Q: The target is the 16S rRNA methyltransferase RsmD, with this sequence: MRIIGGIYKGYEIKMPKGIRPTSGLVKESIFNIIGNRILGAKVLDLFCGSGAIGLEALSRGAQSATFVEKNKRVVRVLMKNIKKLGCSDVDVISMDAMKLSLDSTYDIIFADPPYDMGYLERLIRKFNKSGKILVIEHSIRERLDVGETRRYGDTLVTYIWNL

The starting nanobody, numbered sequentially, is: EVQLVESGGGLVEAGGSLRLSCVASGLTLSTYNVAWFRQVPGQEREFVSHIKKRGGTTYYADSVKGRFTISRDNAKNAMYLQMNELKPDDTAVYYCAASPRSVIPISDDSSYSFWGQGTQVTVSS

Modelled complex:
Amino acid sequence: MRIIGGIYKGYEIKMPKGIRPTSGLVKESIFNIIGNRILGAKVLDLFCGSGAIGLEALSRGAQSATFVEKNKRVVRVLMKNIKKLGCSDVDVISMDAMKLSLDSTYDIIFADPPYDMGYLERLIRKFNKSGKILVIEHSIRERLDVGETRRYGDTLVTYIWNL
Amino acid sequence: EVQLVESGGGLVEAGGSLRLSCVASGLTLSTYNVAWFRQVPGQEREFVSHIKKRGGTTYYADSVKGRFTISRDNAKNAMYLQMNELKPDDTAVYYCAASPRSVIPISDDSSYSFWGQGTQVTVSS
């Protein structure tokens, strides 16, 4: 997978096996909808996997990114991607997002939890007050009664705007 | 020679408080990422808290949030863990750890290069 825009455009991101990647179409759509709000943003990438979304945010001018991923094998891939790009305004947290407590607030929170596992309501309860914008990637089989939703095949992306 | 020395452990009743200290020698702690971990014999080391080397951003395990506070005192080359509302489940050996690297997986004990010998905290019912 490659960085689509910004200062790291064209860099290849290593993807761990057994992890569903966000499609390039979905990623492009997310950043088109966020628009200039990414500039100078403090970003949180929950269930970040390879870091593709959070690294794209940094490339497009985010001030900083915090990456949360509990799988240590996946974190090793993330660390290689961070090193390859030379990113310095990053934090990496190798633990379950549901067991992490954050004192900071963020401008944008991305979350791509495992599909169909009942995470969505718990995630929103835990993190909704921690961010100005929540961007949640989820299955068409999982309903959210809040936010604005866009559909990309079997994937939904829901935006929760907390002004 | 680099040393991290913990102190302030002991026996305390549930609901009580302790303040752990970690004093460094052979390094300037303010230029290091610093964390507290704890371990019950026979279990894996558990992440407790982290404080970044610049900016003072802190991270906590959910199990200790609101009860524990990590801080540092650069003048004393030390960091602290204030532990309030202690519970029997907090009983463990507490370790101070430090890493010079700017970007680390902060909750992974393999990220930290320097370790103290530990201080025992025992919380009775």

Where do they meet?

A: The binder's CDR3 runs along the target strand at Val92 to Ser94, beside helix residues Lys72, Val75 and Met79. CDR2 and the framework reach from target Asp91 to the loop around Ser101. All structures and binding outcomes here are computed, not measured.

Q: Each trial alters the template, the best design so far. What does Y59N+V103R+P105E do?

A: It is predicted to bind far worse, with no reliable placement. In the template, binder Tyr59 hydrogen-bonds to target Asp91 and rests against Ile93 and Leu102, while binder Val103 and Pro105 cover Met79. Polar replacements probably suit these greasy surfaces poorly.

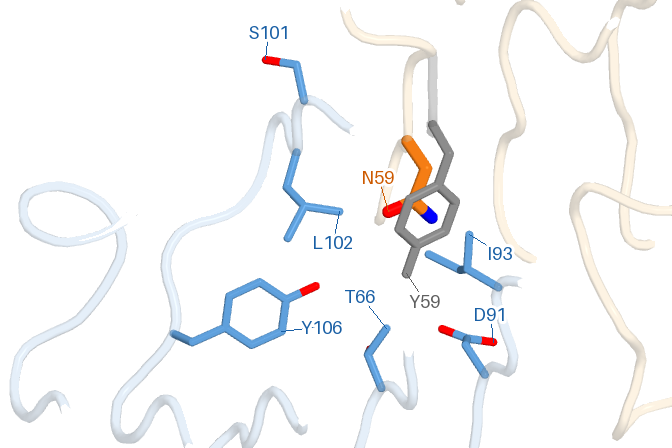
Y59N near target Asp91, Ile93 and Leu102, with the old side chain gray, the new orange and target residues blue. Only one of the repeated predictions is pictured each time, with dashes for its possible hydrogen bonds; some don't hold up in repeat predictions, and the text doesn't count them.

Q: And V103I, in CDR3?

A: This swap is expected to help, and enters the template. Isoleucine meets the same target residues, Met79 and Val90, and its extra carbon may fill the space more snugly.

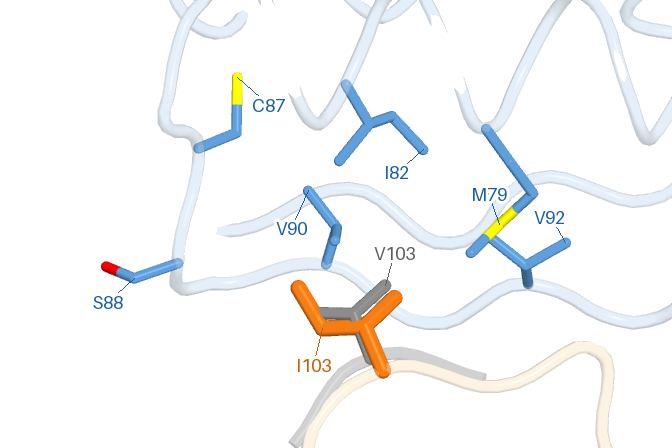
V103I beside target Met79, Ile82 and Val90.

Q: What about K52I+I104L+I106N?

A: Predicted binding is far worse, and the complex becomes uncertain. The swaps remove binder Lys52's salt bridge to target Asp91 and Ile106's hydrophobic contact with target Ile93; Ile104 only grazed the target. Their individual effects cannot be separated.

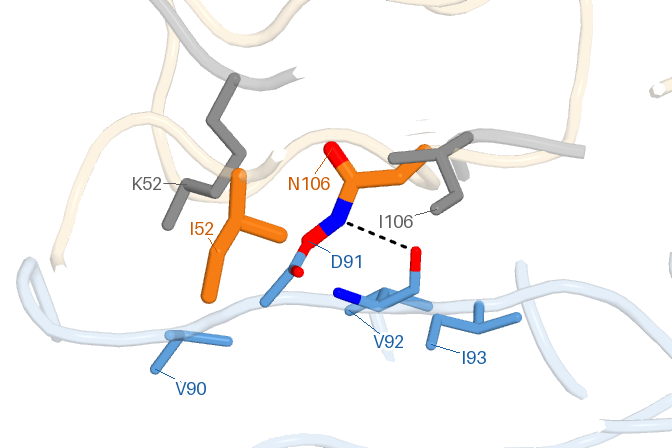
I106N and K52I near target Asp91, Val92 and Ile93.

Q: T57S, in CDR2?

A: It is expected to hurt. Binder Thr57 brushes target Ser104, and serine makes no lasting contact. So faint a touch hardly explains the result.

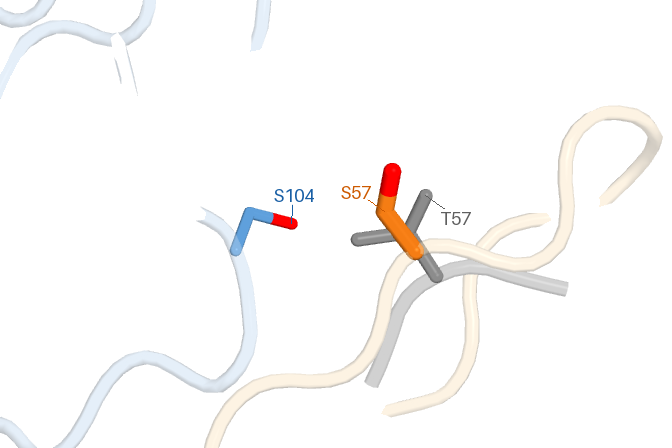
T57S beside target Ser104.

Q: How does Y59H+S107N+D108A fare?

A: It is predicted to bind far worse, without a dependable binding position. Besides replacing Tyr59, it alters binder Ser107, which hydrogen-bonds to target Ser94's backbone, and removes binder Asp108's salt bridge to target Lys72. Any of these could matter.

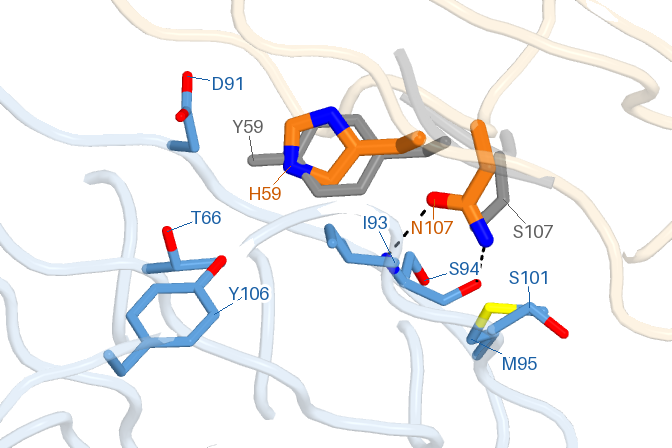
Y59H and S107N near target Asp91, Ile93, Ser94 and Met95.

Q: And D108S alone?

A: That is expected to hurt. Serine gives up the salt bridge and packing with target Lys72 and merely grazes Ser94, suggesting that contact with the lysine is useful.

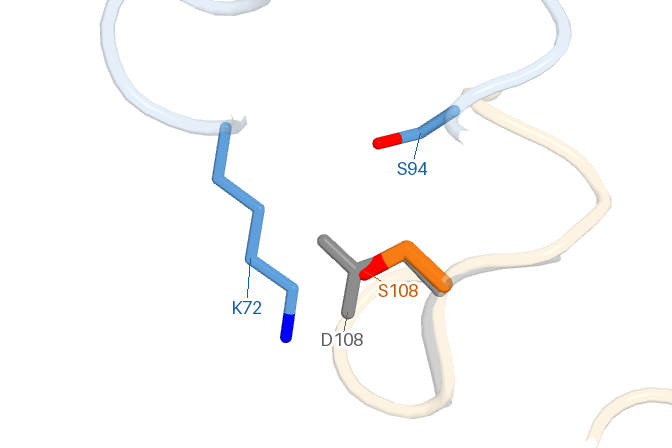
D108S near target Lys72 and Ser94.

Q: What happens with I103W+P105I?

A: The pair is predicted to bind worse. Binder Trp103 leaves target Met79 and Val90 for Gly86 and Cys87, perhaps being too large for the original spot. Ile105 keeps target Val75 and Met79 but trades Val92 for Ser94. Binder Tyr59 gains target Thr66, while salt bridges to target Lys72 and Asp103 disappear.

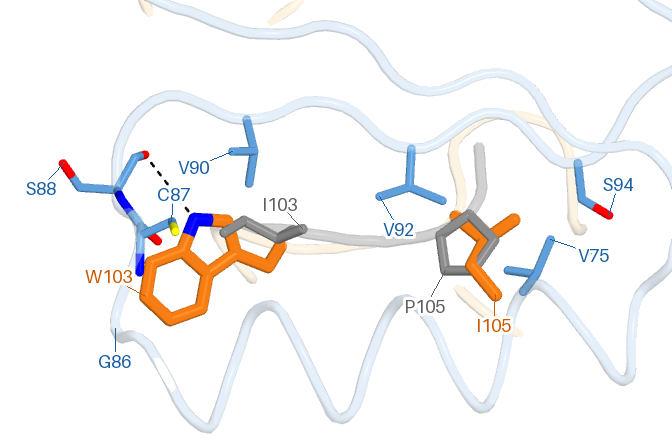
I103W and P105I near target Val75, Gly86, Cys87 and Ser94.

Q: I104V+P105V+I106E?

A: These are expected to hurt greatly, and no convincing complex forms. Binder Ile106 pairs backbone to backbone with target Val92 and leans on Ile93. A charge there may be costly, though the other swaps cloud that inference.

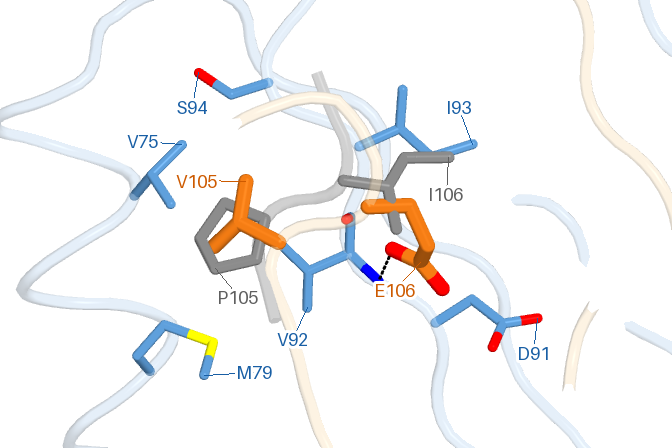
P105V and I106E near target Val75, Val92 and Ile93.

Q: What about K52Y+I103F?

A: The design is predicted to bind far worse, with its placement unresolved. Aromatic rings replace both the lysine that pairs with target Asp91 and the isoleucine against target Met79 and Val90. Crowding at either site is plausible.

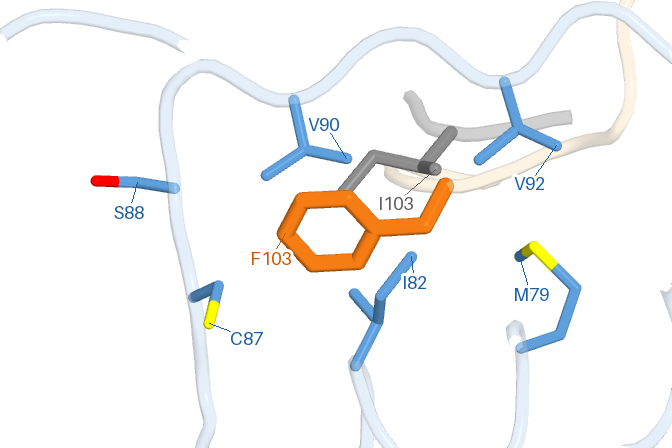
I103F beside target Met79, Ile82 and Val90.

Q: And D108F?

A: Predicted binding is about the same, so the template stays. The ring lies against target Lys72, Val75 and Ser94, although binder Thr58 and Tyr60 lose contact with target Asp103. Nonpolar packing apparently can stand in for the salt bridge to Lys72.

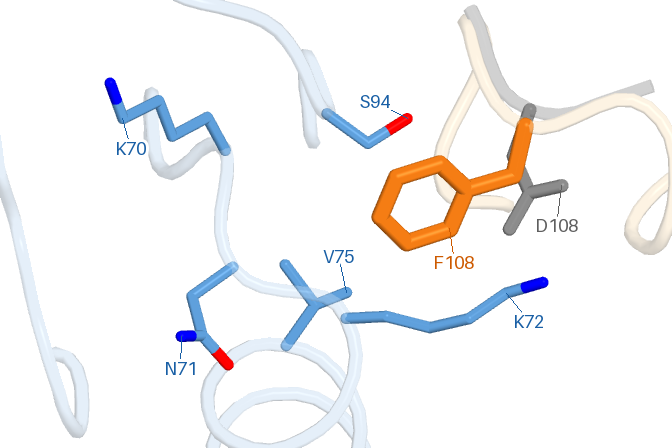
D108F near target Lys72, Val75 and Ser94.

Q: T58N+I104W+P105H?

A: Together they are expected to hurt badly, leaving no trustworthy arrangement. Binder Thr58 had hydrogen-bonded to target Asp103, and Pro105 sat against target Val75, Met79 and Val92. Polar histidine may fit that patch poorly, but no swap is isolated.

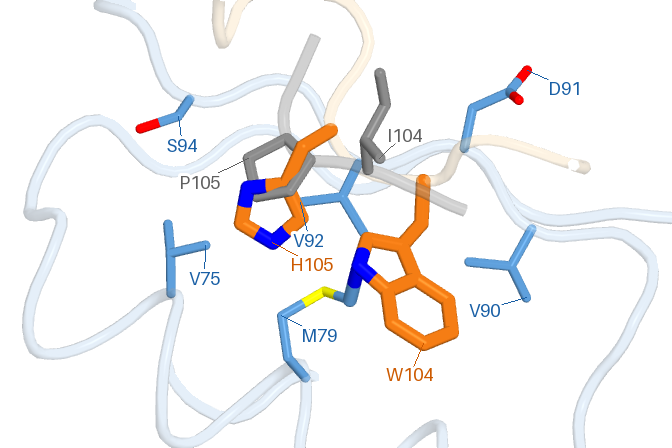
P105H and I104W near target Val75, Met79 and Val92.

Q: What does K52S+P105V do?

A: It is predicted to bind better, and both swaps carry forward. Binder Ser52 gives up the salt bridge to target Asp91, while Val105 contacts target Val75, Met79 and, in place of Val92, Ser94. Binder Ile103 gains target Ile82 and Tyr59 gains Thr66. Improved packing may outweigh the lost charge pairing.

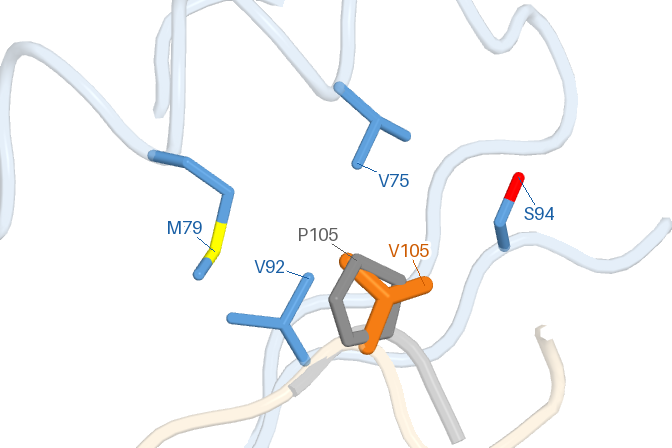
P105V among target Val75, Met79, Val92 and Ser94.

Q: And S52K+S107W?

A: This is expected to hurt greatly, despite restoring the bridge to target Asp91. Binder Trp107 spreads over target Ile93, Met95 and Leu100 but lacks serine's hydrogen bond to Ser94. Binder Phe47 loses Met95 and Tyr59 loses Thr66, so the ring may displace useful contacts.

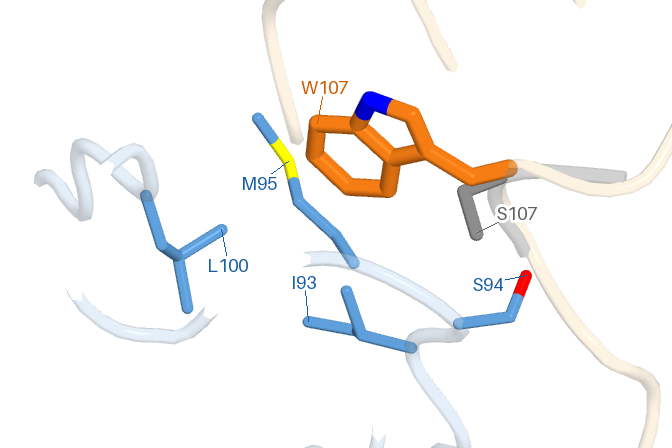
S107W near target Ile93, Met95 and Leu100.

Q: How about G55T+S107G+D108L?

A: The trio is predicted to bind better and becomes the template. Binder Leu108 rests against target Lys72, where Asp108 no longer held a steady contact. Gly107 only skims target Ser94, and Thr55 skims Asp91. Neighbouring binder Arg54 gains a salt bridge to target Asp89 and contact with Val90. These gains may offset serine's lost hydrogen bond, but the credit cannot be divided.

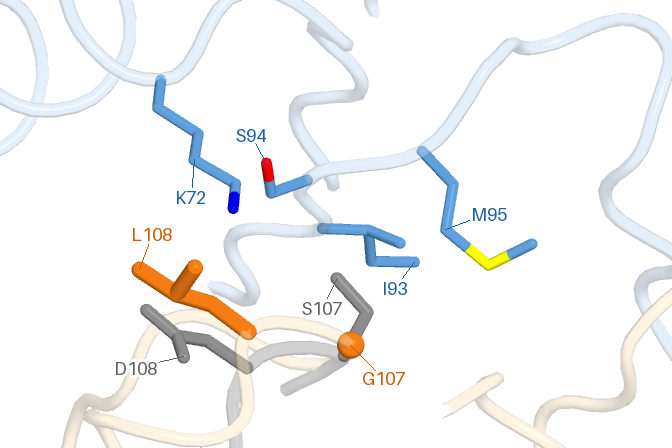
S107G and D108L near target Lys72, Ser94 and Met95.

Q: I103M?

A: It is expected to make little difference and is not kept. Methionine covers target Met79 and Val90 as isoleucine does, consistent with a preference for medium-sized hydrophobic side chains.

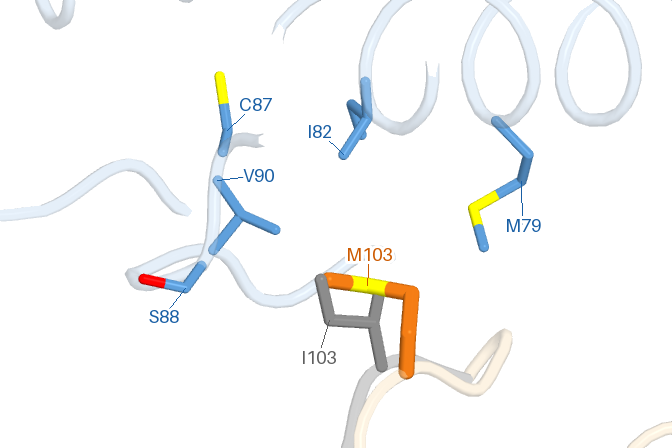
I103M beside target Met79, Ile82 and Val90.

Q: And K53R+I104P?

A: These are expected to help, and both are kept. Binder residue 53 has no stable target contact either way, and Pro104 grazes target Val92 as isoleucine did. The contacts do not explain the gain, though proline might stiffen CDR3.

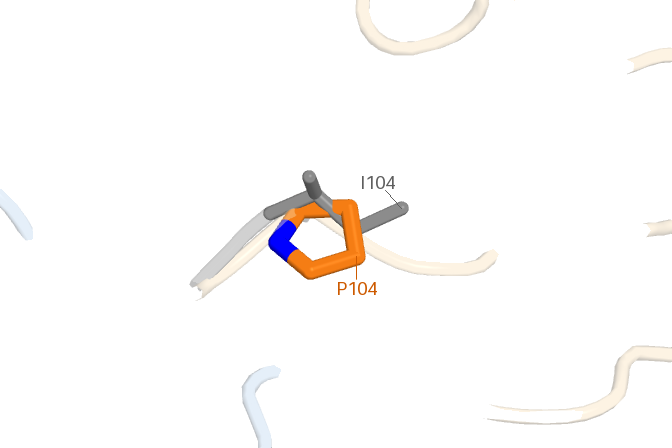
Close-up of I104P, with no target residue near enough to be drawn.

Q: Which design comes out best?

A: The one carrying K52S+K53R+G55T+V103I+I104P+P105V+S107G+D108L, which is predicted to bind far better than the start, with a confidently modelled interface.

Its sequence is: EVQLVESGGGLVEAGGSLRLSCVASGLTLSTYNVAWFRQVPGQEREFVSHISRRTGTTYYADSVKGRFTISRDNAKNAMYLQMNELKPDDTAVYYCAASPRSIPVIGLDSSYSFWGQGTQVTVSS

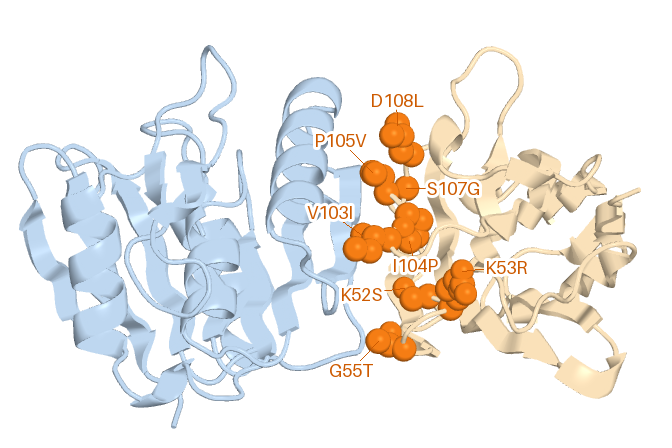
The whole final complex, with the target pale blue, the binder pale orange and side chains that differ from the start as orange spheres.

Q: What does this target want from a binder?

A: The predictions favor a hydrophobic CDR3 along its exposed strand: isoleucine or methionine at binder position 103 against target Met79 and Val90, and a compact residue such as Val105 against Val75 and Met79. Binder Ile106 covers target Ile93 while pairing with the backbone of Val92 and Ser94. They also favor a small residue at binder position 107, and one at 108 that reaches target Lys72, whether by charge or packing.

Around that core, the best model has binder Arg54 bridging to target Asp89 and Asp91, Tyr59 on Asp91, Ile93 and Leu102, and Thr58 bonded to Asp103. From the framework, Phe47 meets target Met95, Tyr60 meets Ser101, Asp62 meets Lys99 and Lys126, and Lys65 meets Asp103.

On the binder, the predictions disfavor serine at 57 or 108. With less certainty, because these swaps came in combination, they also disfavor replacing Tyr59, aromatic rings at 103 or 107, and polar or charged side chains at 103, 105 or 106.